# Helix Packing and Charge on the Mixed Surface of an N-Acetyltransferase

The target is an N-acetyltransferase, a member of a family of enzymes that transfer an acetyl group from acetyl-CoA to an amine. The site considered here poses a mixed chemical problem. Its strands offer apolar and aromatic surface in W71, V99, L123 and V138, but the acid E101 sits among them. Around this core lie another acid, D30, a histidine, H126, the basic residues R41 and R45, and a loop where V65 stands next to the polar Q66. A binder has to cover the greasy surface without leaving the charged groups unanswered.

The binder is a 70-residue minibinder with three helices. Helix 2 crosses the strands, while helices 1 and 3 flank it. Every structure and every binding effect described below is a computational prediction; none has been measured in an experiment.

Target sequence: MADLSLLGTAEAAARLSAAPQTARGFLGLDPVTQNAALLARELTRTGAQVLSADGVLLGYAPNSVQPRQGWVATTSADPAPLAALLDFLRTYRRCTSYVAEVPEGAPAVAALEACGFTGAGRLPGHVFHSGGYHDVLVYSATQEG

Starting binder sequence: MSRKQKIVERFIEFIKENLDKNKPILAVVALRRLVNFLSLFDDDGDDTKEYYAEDIEELREKIREEFRSR

Folding the sequences together gives this model.
């Protein structure tokens, strides 16, 4: 199991803003992910926690609408760090389900699918990058027990 | 209606449509993005967030109820 490290908010914002292609839409924080100061403010406002495993950034935020559902994010196509996050959340946050928002074409899609997430739909034209509007894909997963 | 208000109304319509289609996951994602959109203007003296506060809380409770009925 990959070792998880909790990052301080300022460090998390700096690292996310330095890697915009992989971090775009992290925890649904468009368009602020490319501005470290705004990102730090939004991470704080939403109660987000950012973790690191093997150089991969992982995110969690609580869902006040459904308390046992967590918003999750990863910056990598590698499923192993995400799987470690989900094990952590099941154990230490008592999550029973997860939702992820990813821009179309993001590397995180591969990790999500490999961890048992399935498509729940899309939000048309919700993110602007590369000279145009792109869809946000919504993935969800449930955990046993 | 201002440009900002038109954007909010489109979010609200999308949330309601997905609730009608029994898609609370899409509804809660859209609600979260609406709240994030409105937070961008917290420092501007803009009252759009307060103007829609009751509508947003009503949608939040409807989504919460939809999750409970599962």

Each variant is compared with the parent, meaning the best design so far.

## L26H

L26 is on helix 2 of the binder, where its apolar side chain packs against A120, G121 and V138 of the target. The mutation replaces it with histidine, a polar ring.

The predicted effect is strongly negative, and the parent stays unchanged. The model gives H26 no placement reliable enough to read contacts from. A likely reason is that a polar ring is a poor substitute for leucine against a largely apolar patch.

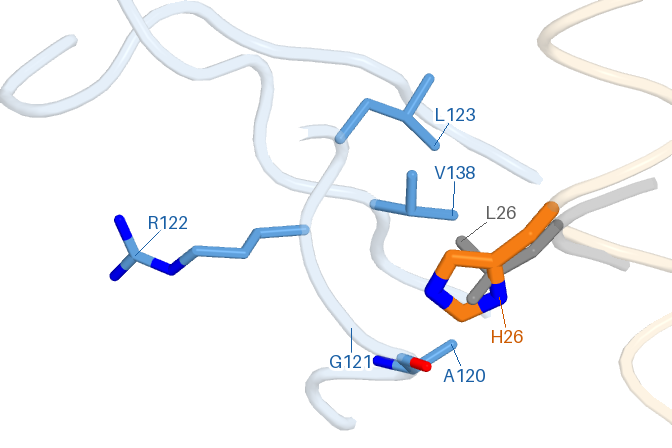
Close-up of L26H, with the old side chain in gray, the new one in orange and target residues including A120, G121 and V138 in blue. These views use one predicted model apiece and draw its polar contacts as dashes; the text counts only contacts that most of the models share.

## R60I + R64Y

Both arginines are on helix 3, and both pack against V65 in a target loop. One mutation puts a branched apolar side chain at position 60; the other puts an aromatic one at position 64.

Predicted binding is weaker, so neither mutation is kept. I60 now makes only marginal contact with V65, while Y64 still packs against it. The pair removes two positive charges at once, which may matter, but the variant cannot show which position is responsible.

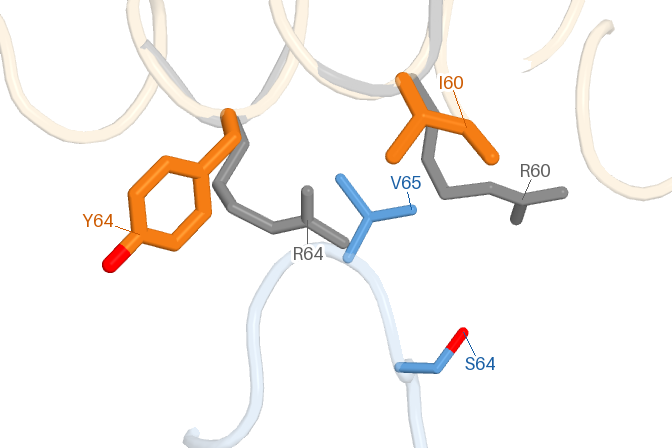
Close-up of R60I and R64Y beside S64 and V65 of the target.

## D43T + F67H

D43 lies in the loop after helix 2 and forms a salt bridge with the target's R41. F67, on helix 3, packs on V65 and Q66. Threonine removes the acid at position 43, and histidine replaces the apolar ring at position 67.

The predicted effect is negative, and the parent is retained. T43 hardly reaches R41, and H67 keeps its contact with Q66 but loses the one with V65. Both sites lose something, so the cost cannot be assigned to either one from this variant.

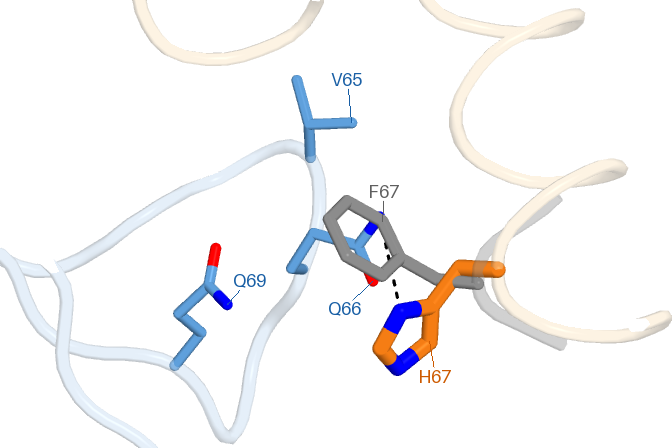
Close-up of F67H near V65, Q66 and Q69 of the target.

## V29W

V29 sits in the middle of helix 2, facing the strands. Its small side chain touches W71, E101, L123 and V138 of the target. Tryptophan is far larger.

Predicted binding is much weaker, and the valine remains. No dependable position emerges for W29 in the model. The plausible explanation is size: a spot already bordered by four target residues may have no room for a bulky double ring.

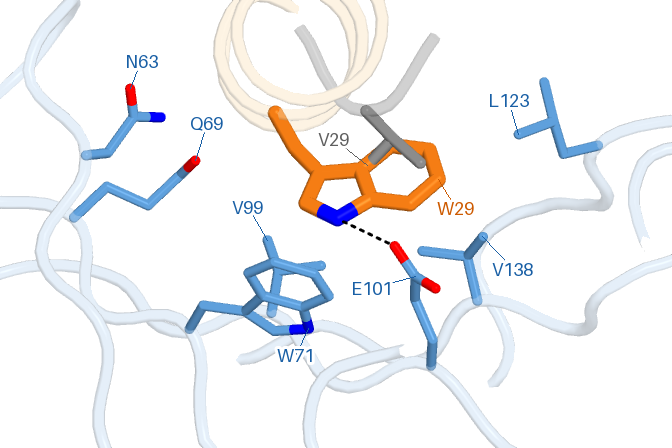
Close-up of V29W among target residues including W71, E101, L123 and V138.

## V29T

The same valine is now exchanged for threonine, which has a similar size and shape but carries a hydroxyl group.

The predicted effect is neutral, and the parent does not change. T29 still packs on W71, E101 and L123, though contact with V138 is gone, and the binder's R33 no longer hydrogen-bonds to the side chain of H126. The close match in size probably explains why so little changes.

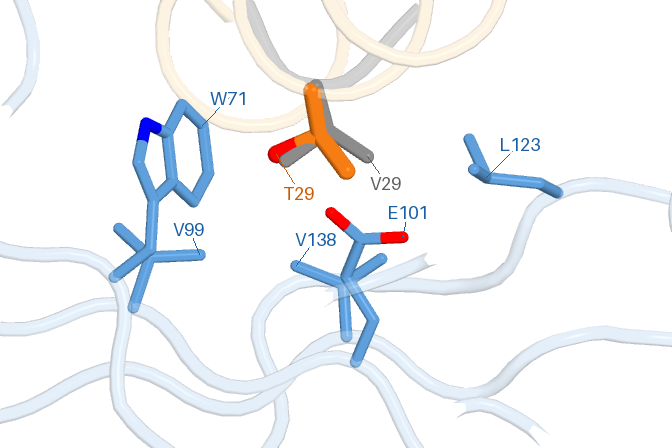
Close-up of V29T beside W71, E101, L123 and V138 of the target.

## R64L

R64, on helix 3, packs on V65. Leucine can offer the same valine an apolar surface, but without the positive charge.

Predicted binding is weaker, and the arginine stays. L64 does pack on V65, so that contact does not account for the result. Elsewhere, R33 loses its salt bridge with the target's D30. Loss of the positive charge at position 64 is a possible cause, though the model shows no acidic partner for it.

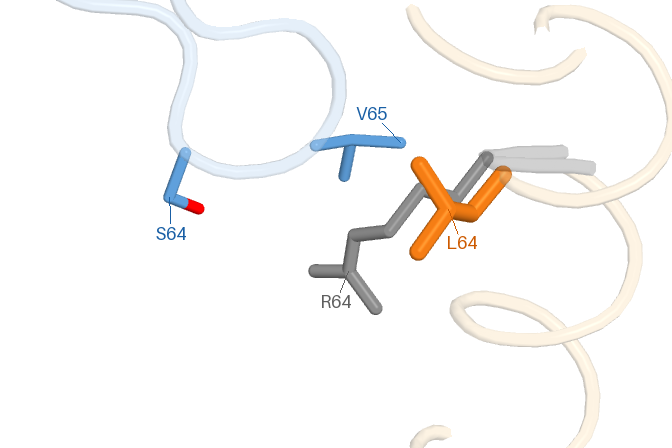
Close-up of R64L next to S64 and V65 of the target.

## L26A + A30M

These two mutations move bulk along helix 2. L26, packed on A120, G121 and V138, shrinks to alanine, while A30, which makes only slight contact with L123, grows to methionine.

The predicted effect is strongly negative, and neither mutation is adopted. A26 has little more than a trace of contact with A120. M30 reaches H126, but F11 loses its own packing there, V29 comes away from L123, and R33 gives up a hydrogen bond to the backbone of H126. Bulk at position 30 seems not to compensate for bulk removed at 26, although the two effects remain entangled.

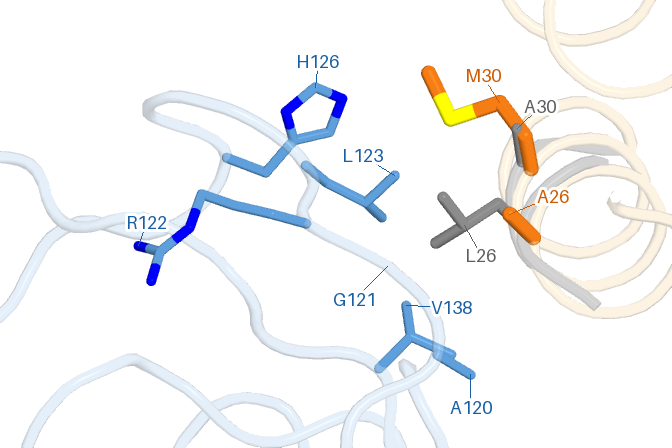
Close-up of L26A and A30M near A120, G121, L123, H126 and V138 of the target.

## F67Y

F67 is near the end of helix 3 and packs on V65 and Q66. Tyrosine keeps the aromatic ring and adds a hydroxyl group.

Predicted binding is stronger, and Y67 is carried forward into a new parent. The ring still packs on V65 and Q66, and the side chain now also hydrogen-bonds to the target's Q69. The likely benefit is that the added polar group finds a polar partner while the apolar contact survives.

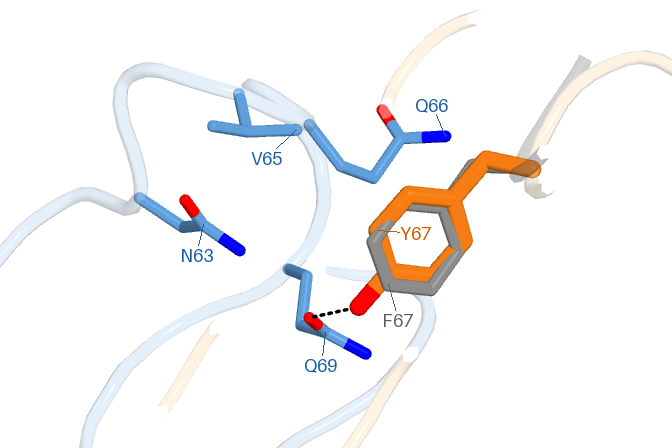
Close-up of F67Y with V65, Q66 and Q69 of the target.

## F11R + R32K

F11, on helix 1, packs on H126. R32, on helix 2, packs on W71, forms a salt bridge with E101, and hydrogen-bonds to the backbone of L27. The first mutation replaces an aromatic ring with a long, charged chain; the second exchanges one basic residue for another.

The predicted effect is positive, and both mutations join the parent. R11 still packs on H126, and K32 reproduces all the contacts of R32. N36 gains a hydrogen bond to the backbone of G28, while L26 loses contact with A120 and R33 loses its hydrogen bond to the side chain of H126. The conserved charge at position 32 fits the preserved salt bridge, but the gain cannot be credited to either mutation alone.

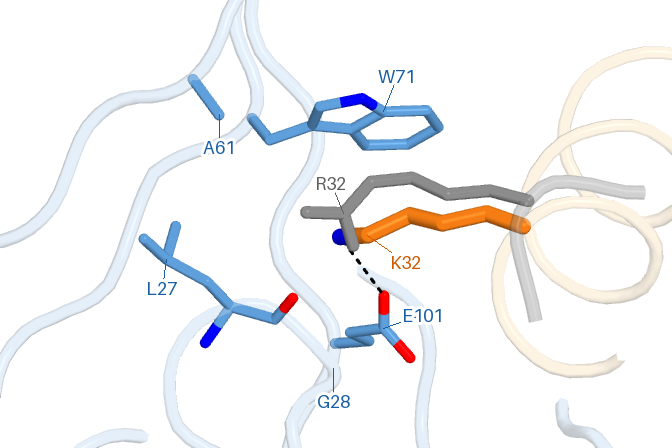
Close-up of R32K near L27, G28, W71 and E101 of the target.

## R64K

R64 still packs on V65 in the new parent. Lysine shortens the list of changes to one: the shape of the side chain differs, but the positive charge remains.

Predicted binding is essentially unchanged, and R64 is kept. K64 packs on V65 as before. Alongside the weaker leucine variant, which also held that contact, this suggests that positive charge matters here more than the particular basic group.

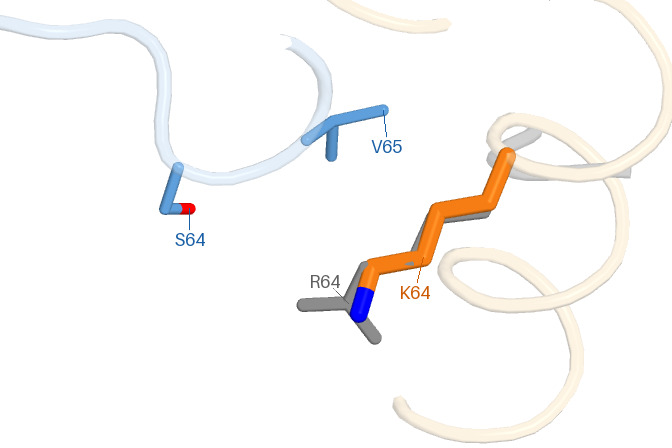
Close-up of R64K beside S64 and V65 of the target.

## L26Q + Y67N

In the current parent, L26 packs on G121 and V138, while Y67 packs on V65, Q66 and Q69 and hydrogen-bonds to Q69. Both mutations introduce amides, polar and uncharged.

The predicted effect is strongly negative, and the parent holds. Q26 gains a hydrogen bond to the backbone of R122 and touches L123, but leaves V138. N67 contacts only Q66, through packing and a hydrogen bond. New polar contacts apparently do not repay the lost apolar and aromatic ones, though the share of each position is unknown.

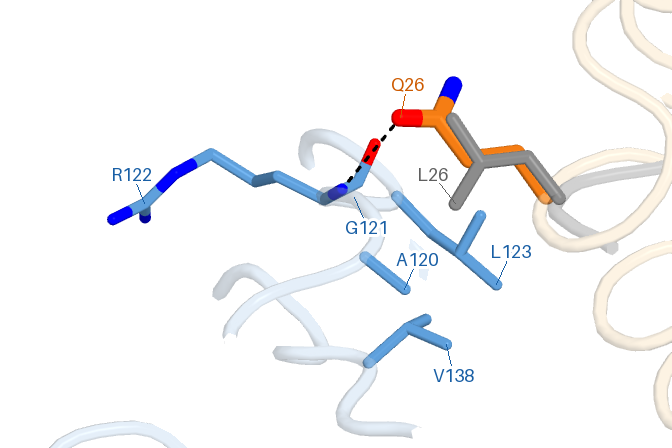
Close-up of L26Q near G121, R122, L123 and V138 of the target.

## Q5E + R68A

Q5 is on helix 1 and R68 on helix 3. Neither has a steady contact with the target. The mutations add a negative charge at one site and remove a positive charge at the other.

The predicted effect is neutral, so the parent is unchanged. E5 and A68 make no steady contact either, which fits the lack of any visible consequence at the interface.

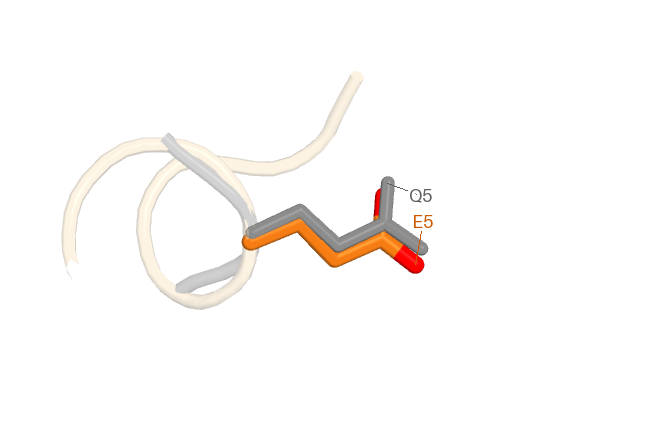
Close-up of Q5E, with no target residue close enough to be drawn.

## R33H

R33, on helix 2, is among the busiest residues of the binder. It forms salt bridges with D30 and E101, packs on E101 and H126, and hydrogen-bonds to the backbone of H126. Histidine is shorter and less reliably charged.

Predicted binding is about the same, and R33 stays. H33 hydrogen-bonds to E101 and packs on G28, E101, L123 and H126, while R11 takes up a hydrogen bond to the backbone of H126. These replacement contacts may offset the lost salt bridges.

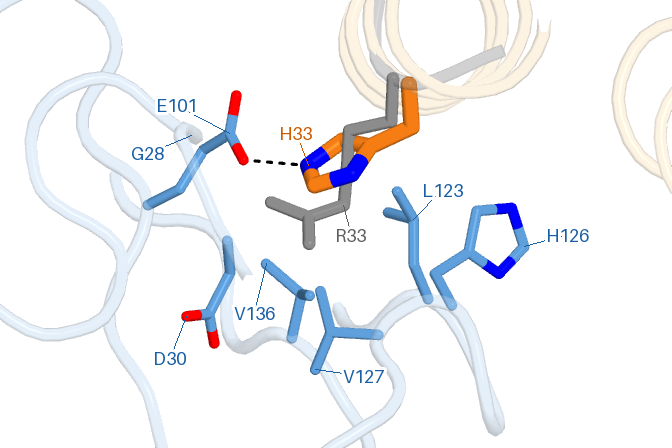
Close-up of R33H among target residues including D30, E101, L123 and H126.

## Y67H

Y67 packs on V65, Q66 and Q69 and hydrogen-bonds to Q69. Histidine is also aromatic, but its ring is smaller and more polar. Here the mutation is made alone.

Predicted binding is weaker, and the tyrosine remains. H67 packs on and hydrogen-bonds to Q66, but its contacts with V65 and Q69 disappear. One hydrogen bond has been traded for another, so the lost packing is the more likely source of the penalty.

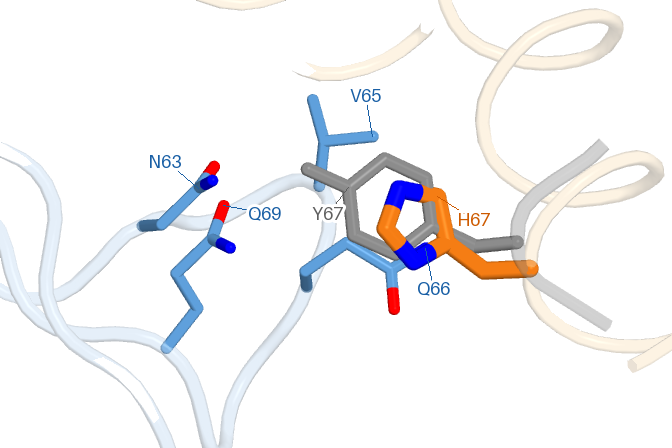
Close-up of Y67H near V65, Q66 and Q69 of the target.

## L26M + R64H

L26 packs on G121 and V138, and R64 on V65. Methionine keeps position 26 apolar with a more flexible chain, while histidine replaces a firmly charged residue at 64.

The predicted effect is negative, and neither mutation is retained. M26 actually touches more of the target: A120, G121, R122, L123 and V138. H64 still packs on V65. The contacts therefore do not explain the loss; weakened positive charge at position 64 is one candidate, but the pair leaves this open.

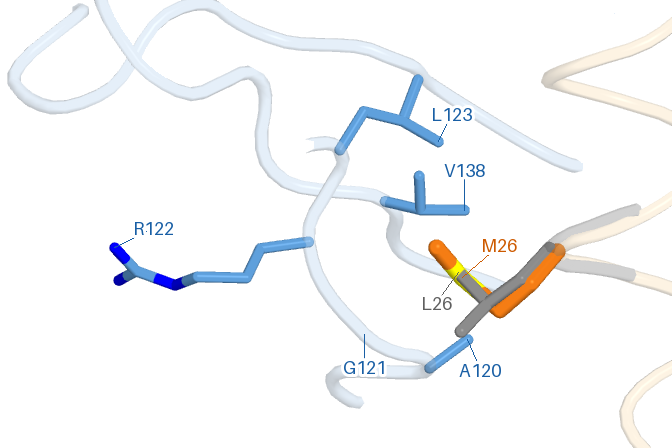
Close-up of L26M with A120, G121, R122, L123 and V138 of the target.

## L26D + R60N

L26 again packs on G121 and V138, while R60 makes only marginal contact with S64 and V65. Aspartate brings a negative charge to the apolar position, and asparagine removes a positive one from helix 3.

Predicted binding is weaker, and the parent is kept. D26 packs on G121 and L123 and hydrogen-bonds to the backbone of R122, but no longer meets V138. N60 scarcely touches V65. Placing a charge on an apolar patch is a reasonable suspect, with the contribution of position 60 unresolved.

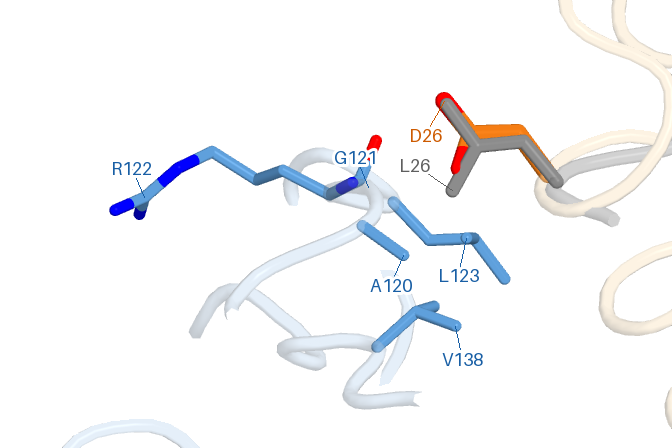
Close-up of L26D near G121, R122, L123 and V138 of the target.

## L26F + V29Y

These neighbors on helix 2 both face the strands: L26 against G121 and V138, V29 against W71, E101, L123 and V138. Both mutations install larger aromatic rings.

The predicted effect is strongly negative, and both original residues stay. Neither F26 nor Y29 settles into a trustworthy position in the model. Excess bulk is the natural inference, but the variant does not separate the two rings.

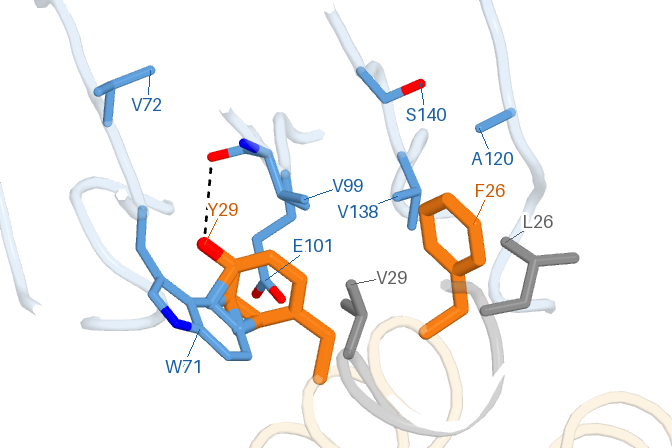
Close-up of L26F and V29Y near target residues including W71, E101, A120 and V138.

## D43M

D43 forms its salt bridge with the target's R41 from the loop after helix 2. Methionine abolishes the charge, this time with no second mutation.

Predicted binding is practically unaltered, and D43 is retained. M43 has no steady contact with the target. The salt bridge therefore seems to contribute little overall, perhaps because exposed charges can also be satisfied by water.

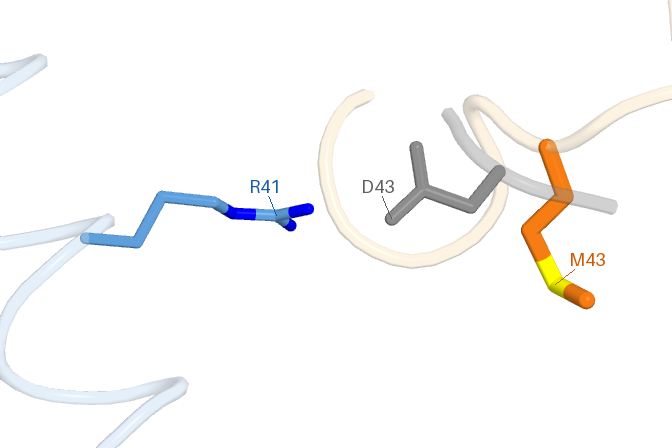
Close-up of D43M beside R41 of the target.

## V29T in the R11, K32, Y67 parent

Threonine returns at position 29, now in the updated parent, where V29 packs on W71, E101, L123 and V138.

The predicted effect is again neutral, and valine stays. T29 keeps W71, E101 and L123 but not V138, while L26 picks up contact with A120 and R60 with V65. Similar size once more offers the simplest account.

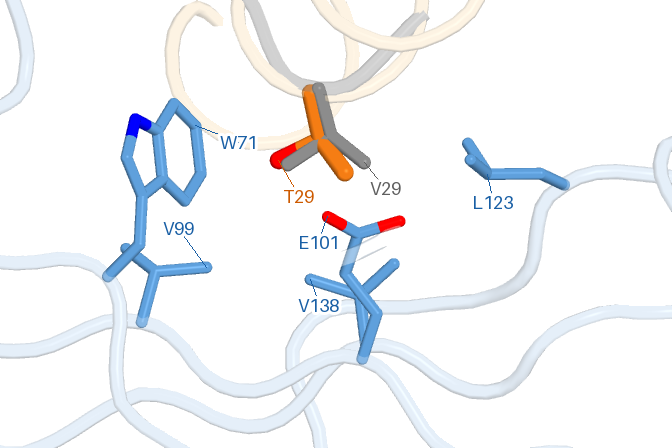
Close-up of V29T in the updated parent, near W71, E101, L123 and V138 of the target.

## The resulting design

The best design overall carries F11R, R32K and F67Y, and its predicted binding is stronger than that of the starting binder.

Final binder sequence: MSRKQKIVERRIEFIKENLDKNKPILAVVALKRLVNFLSLFDDDGDDTKEYYAEDIEELREKIREEYRSR

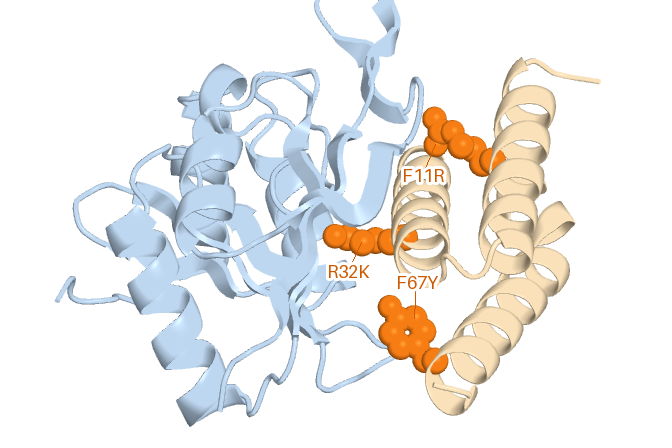
The whole final complex, with the target in pale blue, the binder in pale orange and the side chains changed from the start as orange spheres.

## What this target wants from a binder

The predictions favor a helix 2 that meets the strands with compact, apolar side chains. At position 26, leucine is preferred to every replacement tried. Only histidine was tested there alone, so the penalties seen with alanine, glutamine, methionine, aspartate and phenylalanine remain shared with their partner mutations. At position 29, a small side chain is favored: valine and threonine are equivalent, tryptophan is strongly disfavored, and tyrosine fared badly alongside L26F.

Next to this apolar core, the predictions favor a basic residue at position 32, facing E101 and W71. Lysine keeps the contacts of arginine, but its own effect is unproven because it arrived with F11R. Position 33 also answers the target's acids, yet tolerates histidine.

On helix 3, position 67 calls for an aromatic ring with a hydroxyl group, able to pack on V65 and bond to Q69. Histidine does worse there, and asparagine did so in a pair. Position 64 appears to want a positive charge: arginine and lysine are equivalent, leucine is worse, and tyrosine and histidine were unfavorable in combinations.

What to avoid, then, is bulk at position 29, polar replacements for L26, and the loss of aromatic packing at 67. Contact alone is an incomplete guide: the D43 salt bridge can go without predicted cost, while L64 keeps its contact and still loses ground. Other contact residues, such as F14, I25, V28 and I63, were never varied, so their importance remains an open question.